# Editing a nanobody against DNA polymerase III subunit chi

The target was the chi subunit of DNA polymerase III from an unclassified Rhodobacter, and the binder was a 122-residue nanobody.

Target sequence: MGLIMFYQLSHSSTAQTARALLEKSRVAGWQVMVRGTDQPALEALDQALWHGPTDSFLPHGLDTQPHANLQSILLGSGAAPQEYEALMLIDGATFSTSEVARMKRMMILFDGQNEAVLNQARMQWKEVATLGQEAQFWSEASGSWALQQSRPAD

Starting binder: QVQLQESGGGLVQAGGSLRLSCAASGRTSSITIMGWFRQAPGKEREFVAAVYTDSGSTYNADSVKGRFTISRDNAKNTVSLQMNSLKPEDTAVYYCAAEAREAGRRGTENYWGQGTQVTVSS

A model of the two together, with the target as the first chain:
């Protein structure tokens, strides 16, 4: 029922883009699950969100640590707990049809320089269109973030 | 709403110690985590340490690991930062921060104190 946003990265790192989106999500009042596919990369993101150049307070934690159910921002590879209203997919992580129906916002971050990753993102775009979901495709390939395509909900 | 008040800053010689304190008031039962950030002149604000209110689990920045200890007094809704082996590069304004759940929602809001100056002389 919510908006699904695709972010094709070129210049920004996953951590930089995730931090900016997570700040906006916190202002919107959402608990966010960040789903990845590689535990070392999730651990690196955990550290980067504490020590990045931005000075915003973004409390977060890995789903393998204590307080997983209390986190505003949860990092992991598993299912998003029921209370989570937003899902951020990194490193090729996938979503389910039930998650598309439940989430107020989905954010799919992917490396635009990797052809296999770009093709997966294009397949995910087609899937969300088949489900009739409102979606936007953003890219920074031109030097700054620009909307490349949007579709309304069916 | 939550209000935060820092105290304990001041001037100290290198190698010395200070203890910062942050008192929370208002809707303190909704606080899930409290922490400290610092901002040195000409630099961006950086994370120092944080503690979860329910479990007491802590995180520390690498630059202060082994020297700074964050702790929370559950009964008084205060968080403290014990700073040992202070170096001139620890000179900064130290800010208390908290994340609290909003009433009737799962979302959260951040709260910041006004800051307390720590100056470490060589």
């Amino acid at each position: 029922m919510g908006l699904i946003m695709f972010y094709q990265l070129s210049h920004s790192s996953t951590a930089q883009t995730a931090r900016a989106l997570l700040e906006k999500s916190r202002v919107a009042g959402w608990q966010v699950m960040v789903r990845g596919t590689d535990q070392p990369a999730l651990e690196a993101l955990d550290q980067a969100l504490w020590h990045g150049p931005t000075d915003s307070f973004l409390p977060h934690g890995l789903d393998t640590q204590p307080h997983a159910n209390l986190q505003s921002i949860l990092l992991g590879s598993g299912a998003a707990p029921q209370e989570y209203e937003a899902l951020m997919l990194i490193d090729g992580a996938t979503f389910s049809t039930s998650e598309v129906a439940r989430m107020k916002r989905m954010m799919i971050l992917f490396d635009g320089q990797n052809e296999a990753v770009l093709n997966q993102a294009r397949m995910q775009w087609k899937e969300v269109a088949t489900l009739g979901q409102e979606a936007q495709f953003w890219s920074e390939a031109s030097g700054s973030w620009a909307l490349q395509q949007s579709r309304p909900a069916d | 709403q939550v209000q935060l008040q820092e105290s304990g800053g001041g001037l100290v010689q290198a190698g010395g110690s200070l203890r910062l304190s942050c008192a929370a008031s208002g809707r303190t039962s909704s606080i899930t985590i409290m922490g400290w950030f610092r901002q040195a002149p000409g630099k961006e604000r950086e994370f120092v340490a944080a503690v979860y209110t329910d479990s007491g689990s802590t995180y520390n920045a690498d630059s202060v690991k082994g020297r700074f200890t964050i702790s929370r007094d559950n009964a008084k809704n205060t968080v403290s930062l014990q700073m040992n082996s202070l170096k001139p590069e620890d000179t900064a304004v130290y800010y208390c921060a908290a994340e609290a759940r909003e009433a009737g929602r799962r979302g959260t809001e951040n709260y910041w104190g006004q800051g307390t100056q720590v100056t470490v002389s060589s």

The site spanned target Trp50, a loop bearing Phe57 and Pro59, the stretch from His67 to Ser72, and a helix end near Arg26. Residues were numbered sequentially along each chain, not by an antibody scheme. All structures and binding effects were computed, not measured. Every edit was made in the binder, on the best design so far, called the baseline.

## Around target Phe57 and His67

Ser55 to Arg with Ala97 to Asp was predicted to be strongly unfavorable. Ser55 had rested against target His67 and Ala97 against target Phe57, but the variant could not be placed reliably. Burying a charge against the phenyl ring may have been costly.

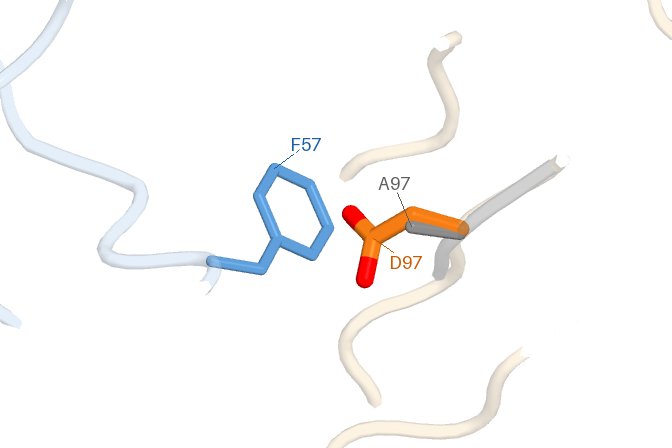
Ala97 to Asp beside target Phe57, laid onto the earlier pose, with the old side chain gray, the new one orange and target residues blue. Each close-up shows one of several predicted models, with close polar atoms joined by dashes; the description keeps to bonds found in a majority of the models.

Carrying Ile33 to Leu, Ala97 to Pro and Glu99 to Phe, the modelled complex appeared less stable than the baseline. All three original residues had touched target Phe57, and Glu99 had hydrogen-bonded to target Ser72. With no dependable pose, the cause stayed unresolved.

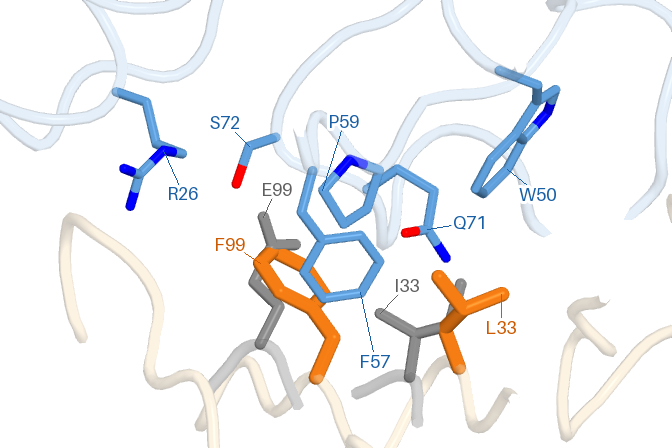
Glu99 to Phe and Ile33 to Leu near target Phe57, Pro59 and Ser72.

The Ile33 to Met substitution sharply reduced predicted affinity. Isoleucine in this CDR1 position had lain against target Phe57 and Pro59. Methionine left the pose uncertain, perhaps because its longer chain did not fit.

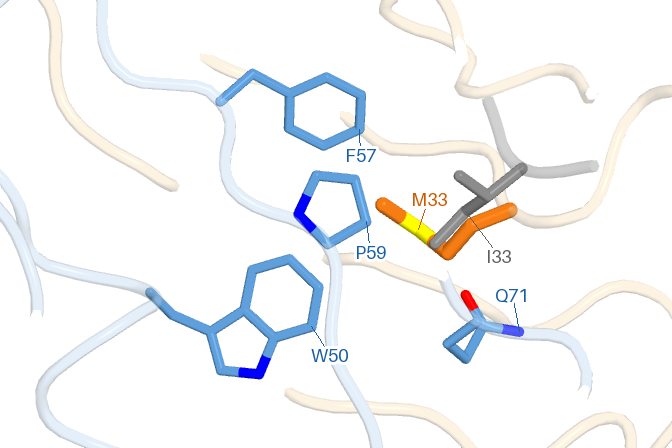
Ile33 to Met near target Trp50, Phe57 and Pro59.

Carrying Ser55 to Leu and Ala97 to Thr, the binder improved in predicted binding. Leu55 only grazed target Pro66 and His67, while Thr97 kept the Phe57 contact. Elsewhere, binder Tyr52 reached target Leu70 and binder Trp112 reached Ser56, although binder Arg45 no longer packed against Asp55. These shifts did not clearly explain the gain. The pair became the baseline.

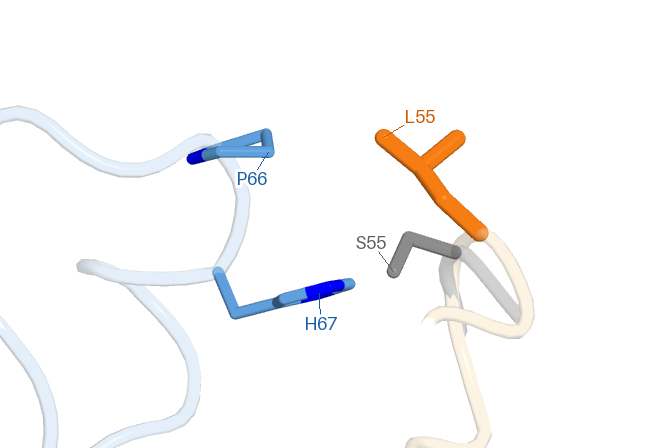
Ser55 to Leu beside target Pro66 and His67.

## CDR3, target Arg26 and the neighboring CDRs

Glu99 to Asp was predicted to bind more tightly than the baseline. The shorter acid exchanged a hydrogen bond to target Ser72 for a salt bridge with Arg26, while staying against Phe57 and Pro59. It probably placed its charge better. Binder Arg106 also gained a hydrogen bond to the target Gly29 backbone, and Leu55 replaced Tyr52 and Asp54 against target Leu70. Asp99 was carried forward.

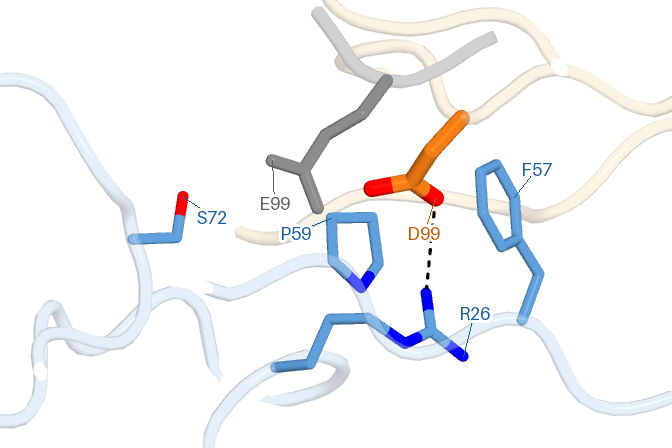
Glu99 to Asp among target Arg26, Phe57, Pro59 and Ser72.

Under Asp99 to Tyr, Thr108 to Ser and Glu109 to Lys, computed affinity fell steeply. No trustworthy pose emerged. Asp99 and Thr108 had both bonded to target Arg26, which Glu109 had brushed, so removing two acids and adding a lysine plausibly made CDR3 a poor partner for that positive charge.

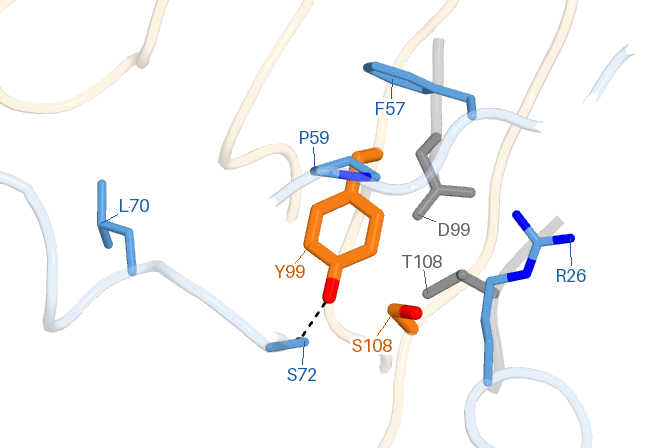
Asp99 to Tyr and Thr108 to Ser near target Arg26 and Phe57.

Tyr52 to Leu with Gly107 to Pro was highly unfavorable in the model. Leu52 still touched target Gln71 but lacked tyrosine's hydrogen bonds to it and to the His60 backbone. Pro107 met target Val27, while binder Arg106 lost Gly29 and its salt bridge with target Glu85. Losing the aromatic ring or stiffening CDR3 could each have mattered.

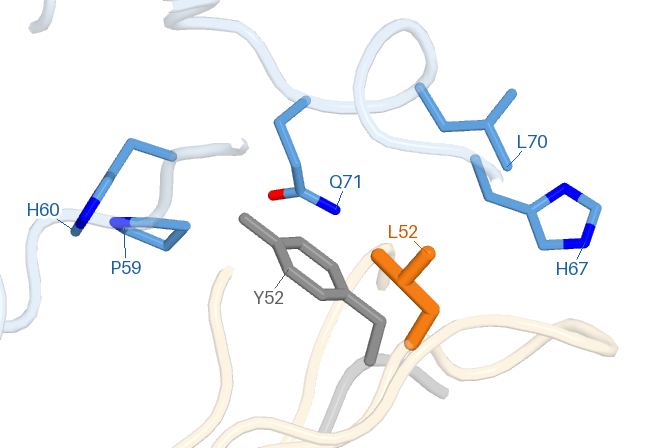
Tyr52 to Leu near target His60 and Gln71.

Carrying Gly107 to Arg, Thr108 to Ala and Asn110 to Thr, the predicted complex was less stable than the baseline. Ala108 lost threonine's hydrogen bonds to target Arg26, and Thr110 bonded to Arg26 instead of the Phe57 backbone. Arg107 lay against target Gly29, to which binder Arg106 no longer hydrogen-bonded. The new contacts apparently did not repay these losses.

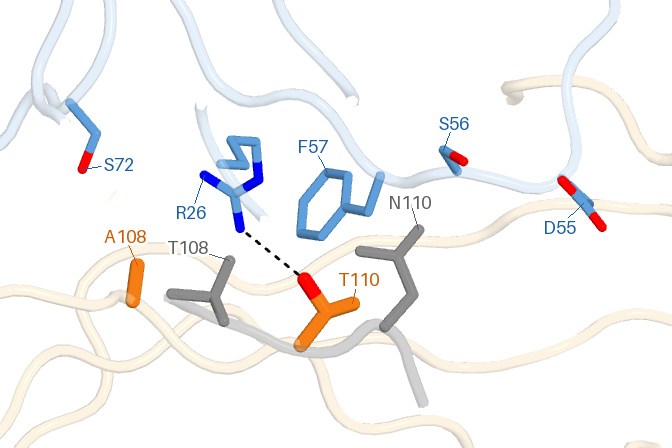
Asn110 to Thr and Thr108 to Ala near target Arg26 and Phe57.

The Met34 to Ser substitution was essentially neutral for predicted affinity. Both residues made only marginal contact with target Phe57, and a new contact between binder Trp112 and that ring brought no evident benefit. The baseline kept Met34.

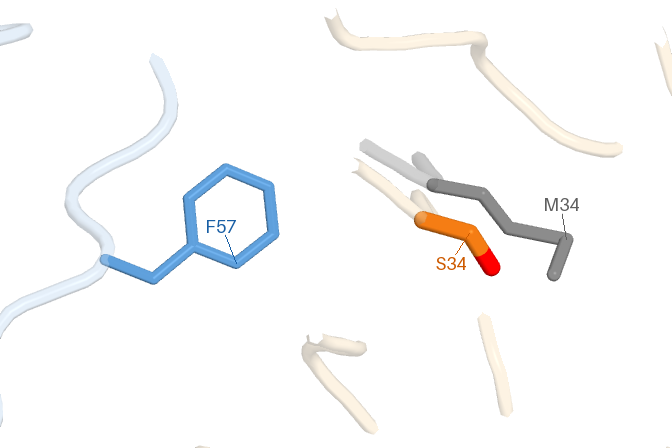
Met34 to Ser near target Phe57.

Carrying Ala98 to Asp and Asp99 to Gly, the binder was severely impaired in predicted binding. Ala98 had only skimmed target Phe57, whereas Asp99 had supplied the Arg26 salt bridge. The pose was unreliable, but an acid one position earlier seemed no substitute.

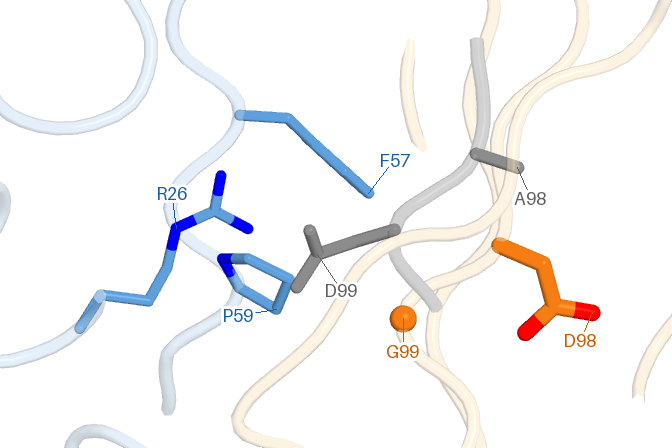
Asp99 to Gly and Ala98 to Asp near target Arg26, Phe57 and Pro59.

Asp99 to Ile with Arg106 to Met was expected to bind far more loosely than the baseline. No convincing pose was found. The edits removed the charges that had paired with target Arg26 and Glu85, which probably outweighed any relief of repulsion between binder Arg106 and target Lys104.

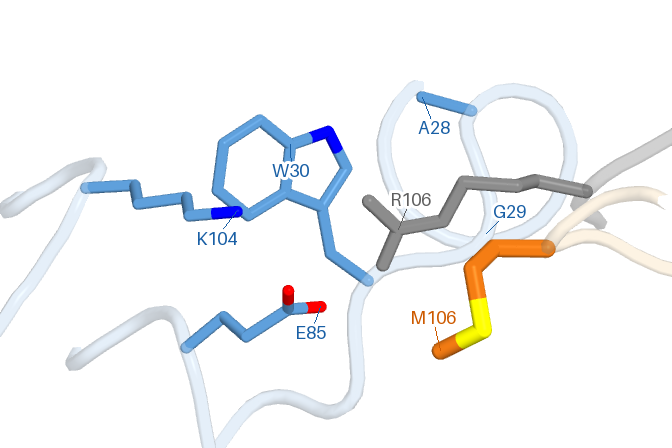
Arg106 to Met, laid onto the earlier pose, near target Gly29, Glu85 and Lys104.

Under Tyr59 to Met, Asp99 to Gly and Gly107 to Leu, modelled affinity dropped greatly. Met59 stayed against target Trp50, but Gly99 lost the Arg26 salt bridge and scarcely reached Phe57. The binder shifted, with Leu107 meeting target Arg26, Gly29, Trp30, Gln31 and Ser72. That broader contact evidently did not compensate.

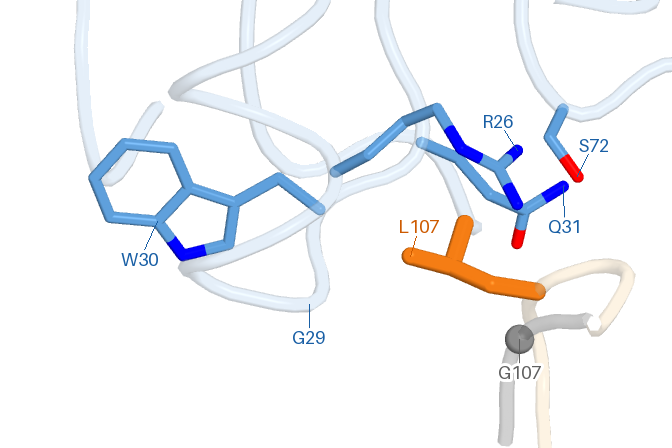
Gly107 to Leu near target Arg26, Gly29 and Trp30, with the old binder laid onto the new pose.

Asp99 to Lys with Asn110 to Asp was predicted to be very unfavorable. The variant had no credible pose. Lysine would bring a like charge toward target Arg26, and aspartate lacks the amide with which Asn110 had probably bonded to the target Phe57 backbone.

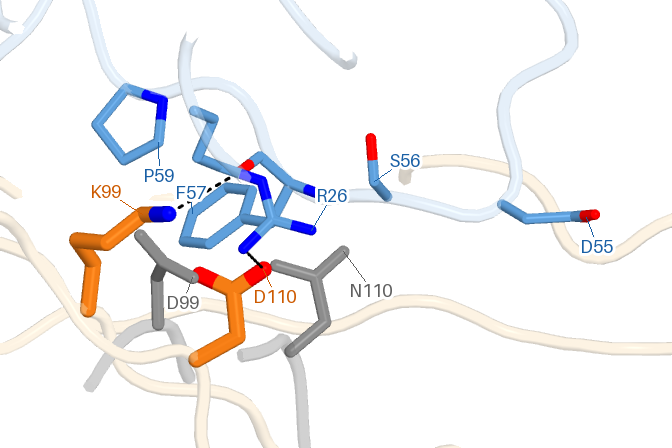
Asp99 to Lys and Asn110 to Asp near target Arg26 and Phe57.

## Target Trp50, Pro59 and the rim

Carrying Ile33 to Ala, Tyr52 to Phe and Thr97 to Ala, the modelled complex appeared more stable than the baseline. Phe52 gave up the hydrogen bonds to target His60 and Gln71 but packed against Trp50 and Pro59 as well as Gln71. Both alanines kept their predecessors' contacts. A smaller residue at 33 may have made room for the ring, though no edit was tested alone. All three were carried forward.

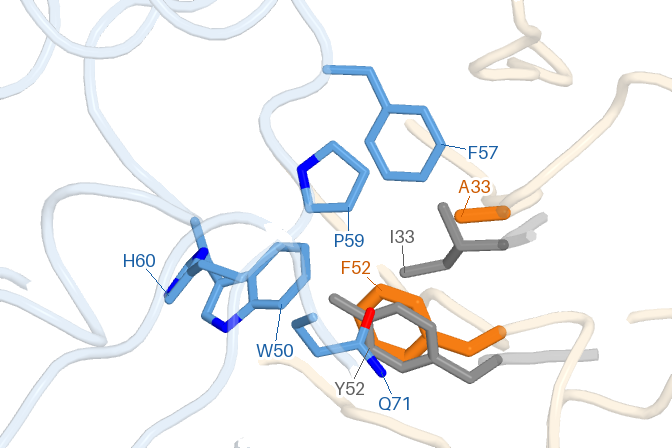
Tyr52 to Phe and Ile33 to Ala among target Trp50, Phe57, Pro59 and Gln71.

The Phe52 to Tyr and Asp99 to Ser substitutions greatly reduced predicted affinity. Tyr52 kept the ring contacts and regained the target His60 hydrogen bond, but Ser99 could not form the Arg26 salt bridge. Binder Ala33 and Ala50 also lost target Phe57. Since earlier baselines had tolerated tyrosine, the missing acid was the likelier cause.

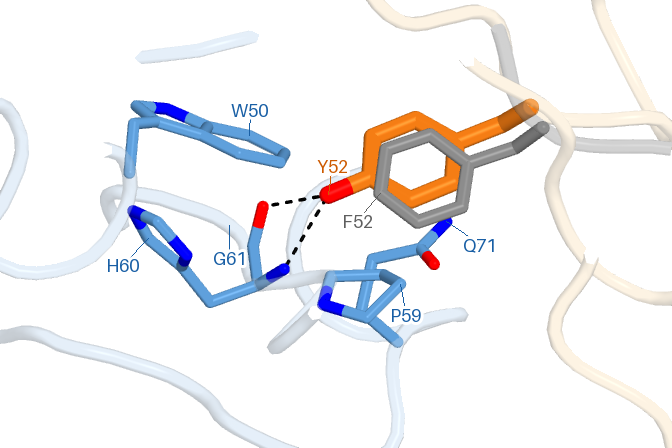
Phe52 to Tyr near target Trp50, Pro59, His60 and Gln71.

Carrying Met34 to Ser, Ser57 to Thr and Glu109 to Tyr, the binder was about unchanged in predicted binding. Ser34 and Thr57 remained peripheral, while Tyr109 settled against target Val27. Binder Arg45 gained a salt bridge with target Asp55 and binder Gly107 a backbone bond with Val27, but binder Thr108 lost a hydrogen bond to Arg26. The changes may have cancelled, and the baseline stood.

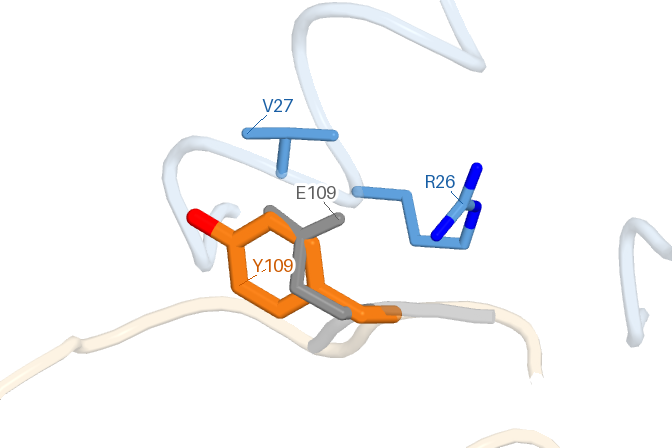
Glu109 to Tyr beside target Arg26 and Val27.

## What the predictions favored

The best design differed from the start by Ile33 to Ala, Tyr52 to Phe, Ser55 to Leu and Glu99 to Asp. It was predicted to bind far better, with a confidently modelled interface.

Final binder: QVQLQESGGGLVQAGGSLRLSCAASGRTSSITAMGWFRQAPGKEREFVAAVFTDLGSTYNADSVKGRFTISRDNAKNTVSLQMNSLKPEDTAVYYCAADAREAGRRGTENYWGQGTQVTVSS

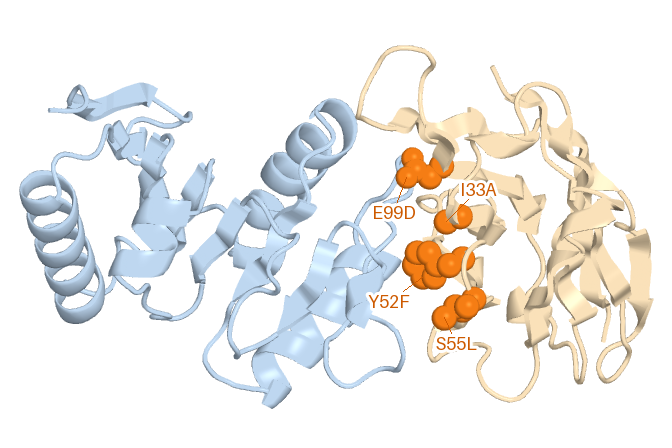
The final complex, with the target pale blue, the binder pale orange and side chains differing from the start as orange spheres.

The predictions favored aspartate at binder position 99, paired with target Arg26. This was the only gain traced to a single edit, and every design lacking an acid there fared worse, though always alongside other edits. Binder Arg106, Thr108 and Asn110 supplied further polar contacts with target Glu85, Gly29, Arg26 and the Phe57 backbone.

Around target Phe57 and Pro59, the models favored small, uncharged residues at binder 33 and 97, framed by binder Phe37 and Trp112. Aromatic rings at binder 47, 52 and 59 covered target Trp50, and binder Leu55 lay against His67 and Leu70. Binder 34, 57 and 109 appeared tolerant of the edits in the neutral designs.

The predictions argued against methionine at binder 33 and against removing the acid at 99. Less certainly, because the edits came in groups, they disfavored aspartate or proline at 97, leucine at 52, replacing Gly107, and disrupting the polar contacts of CDR3.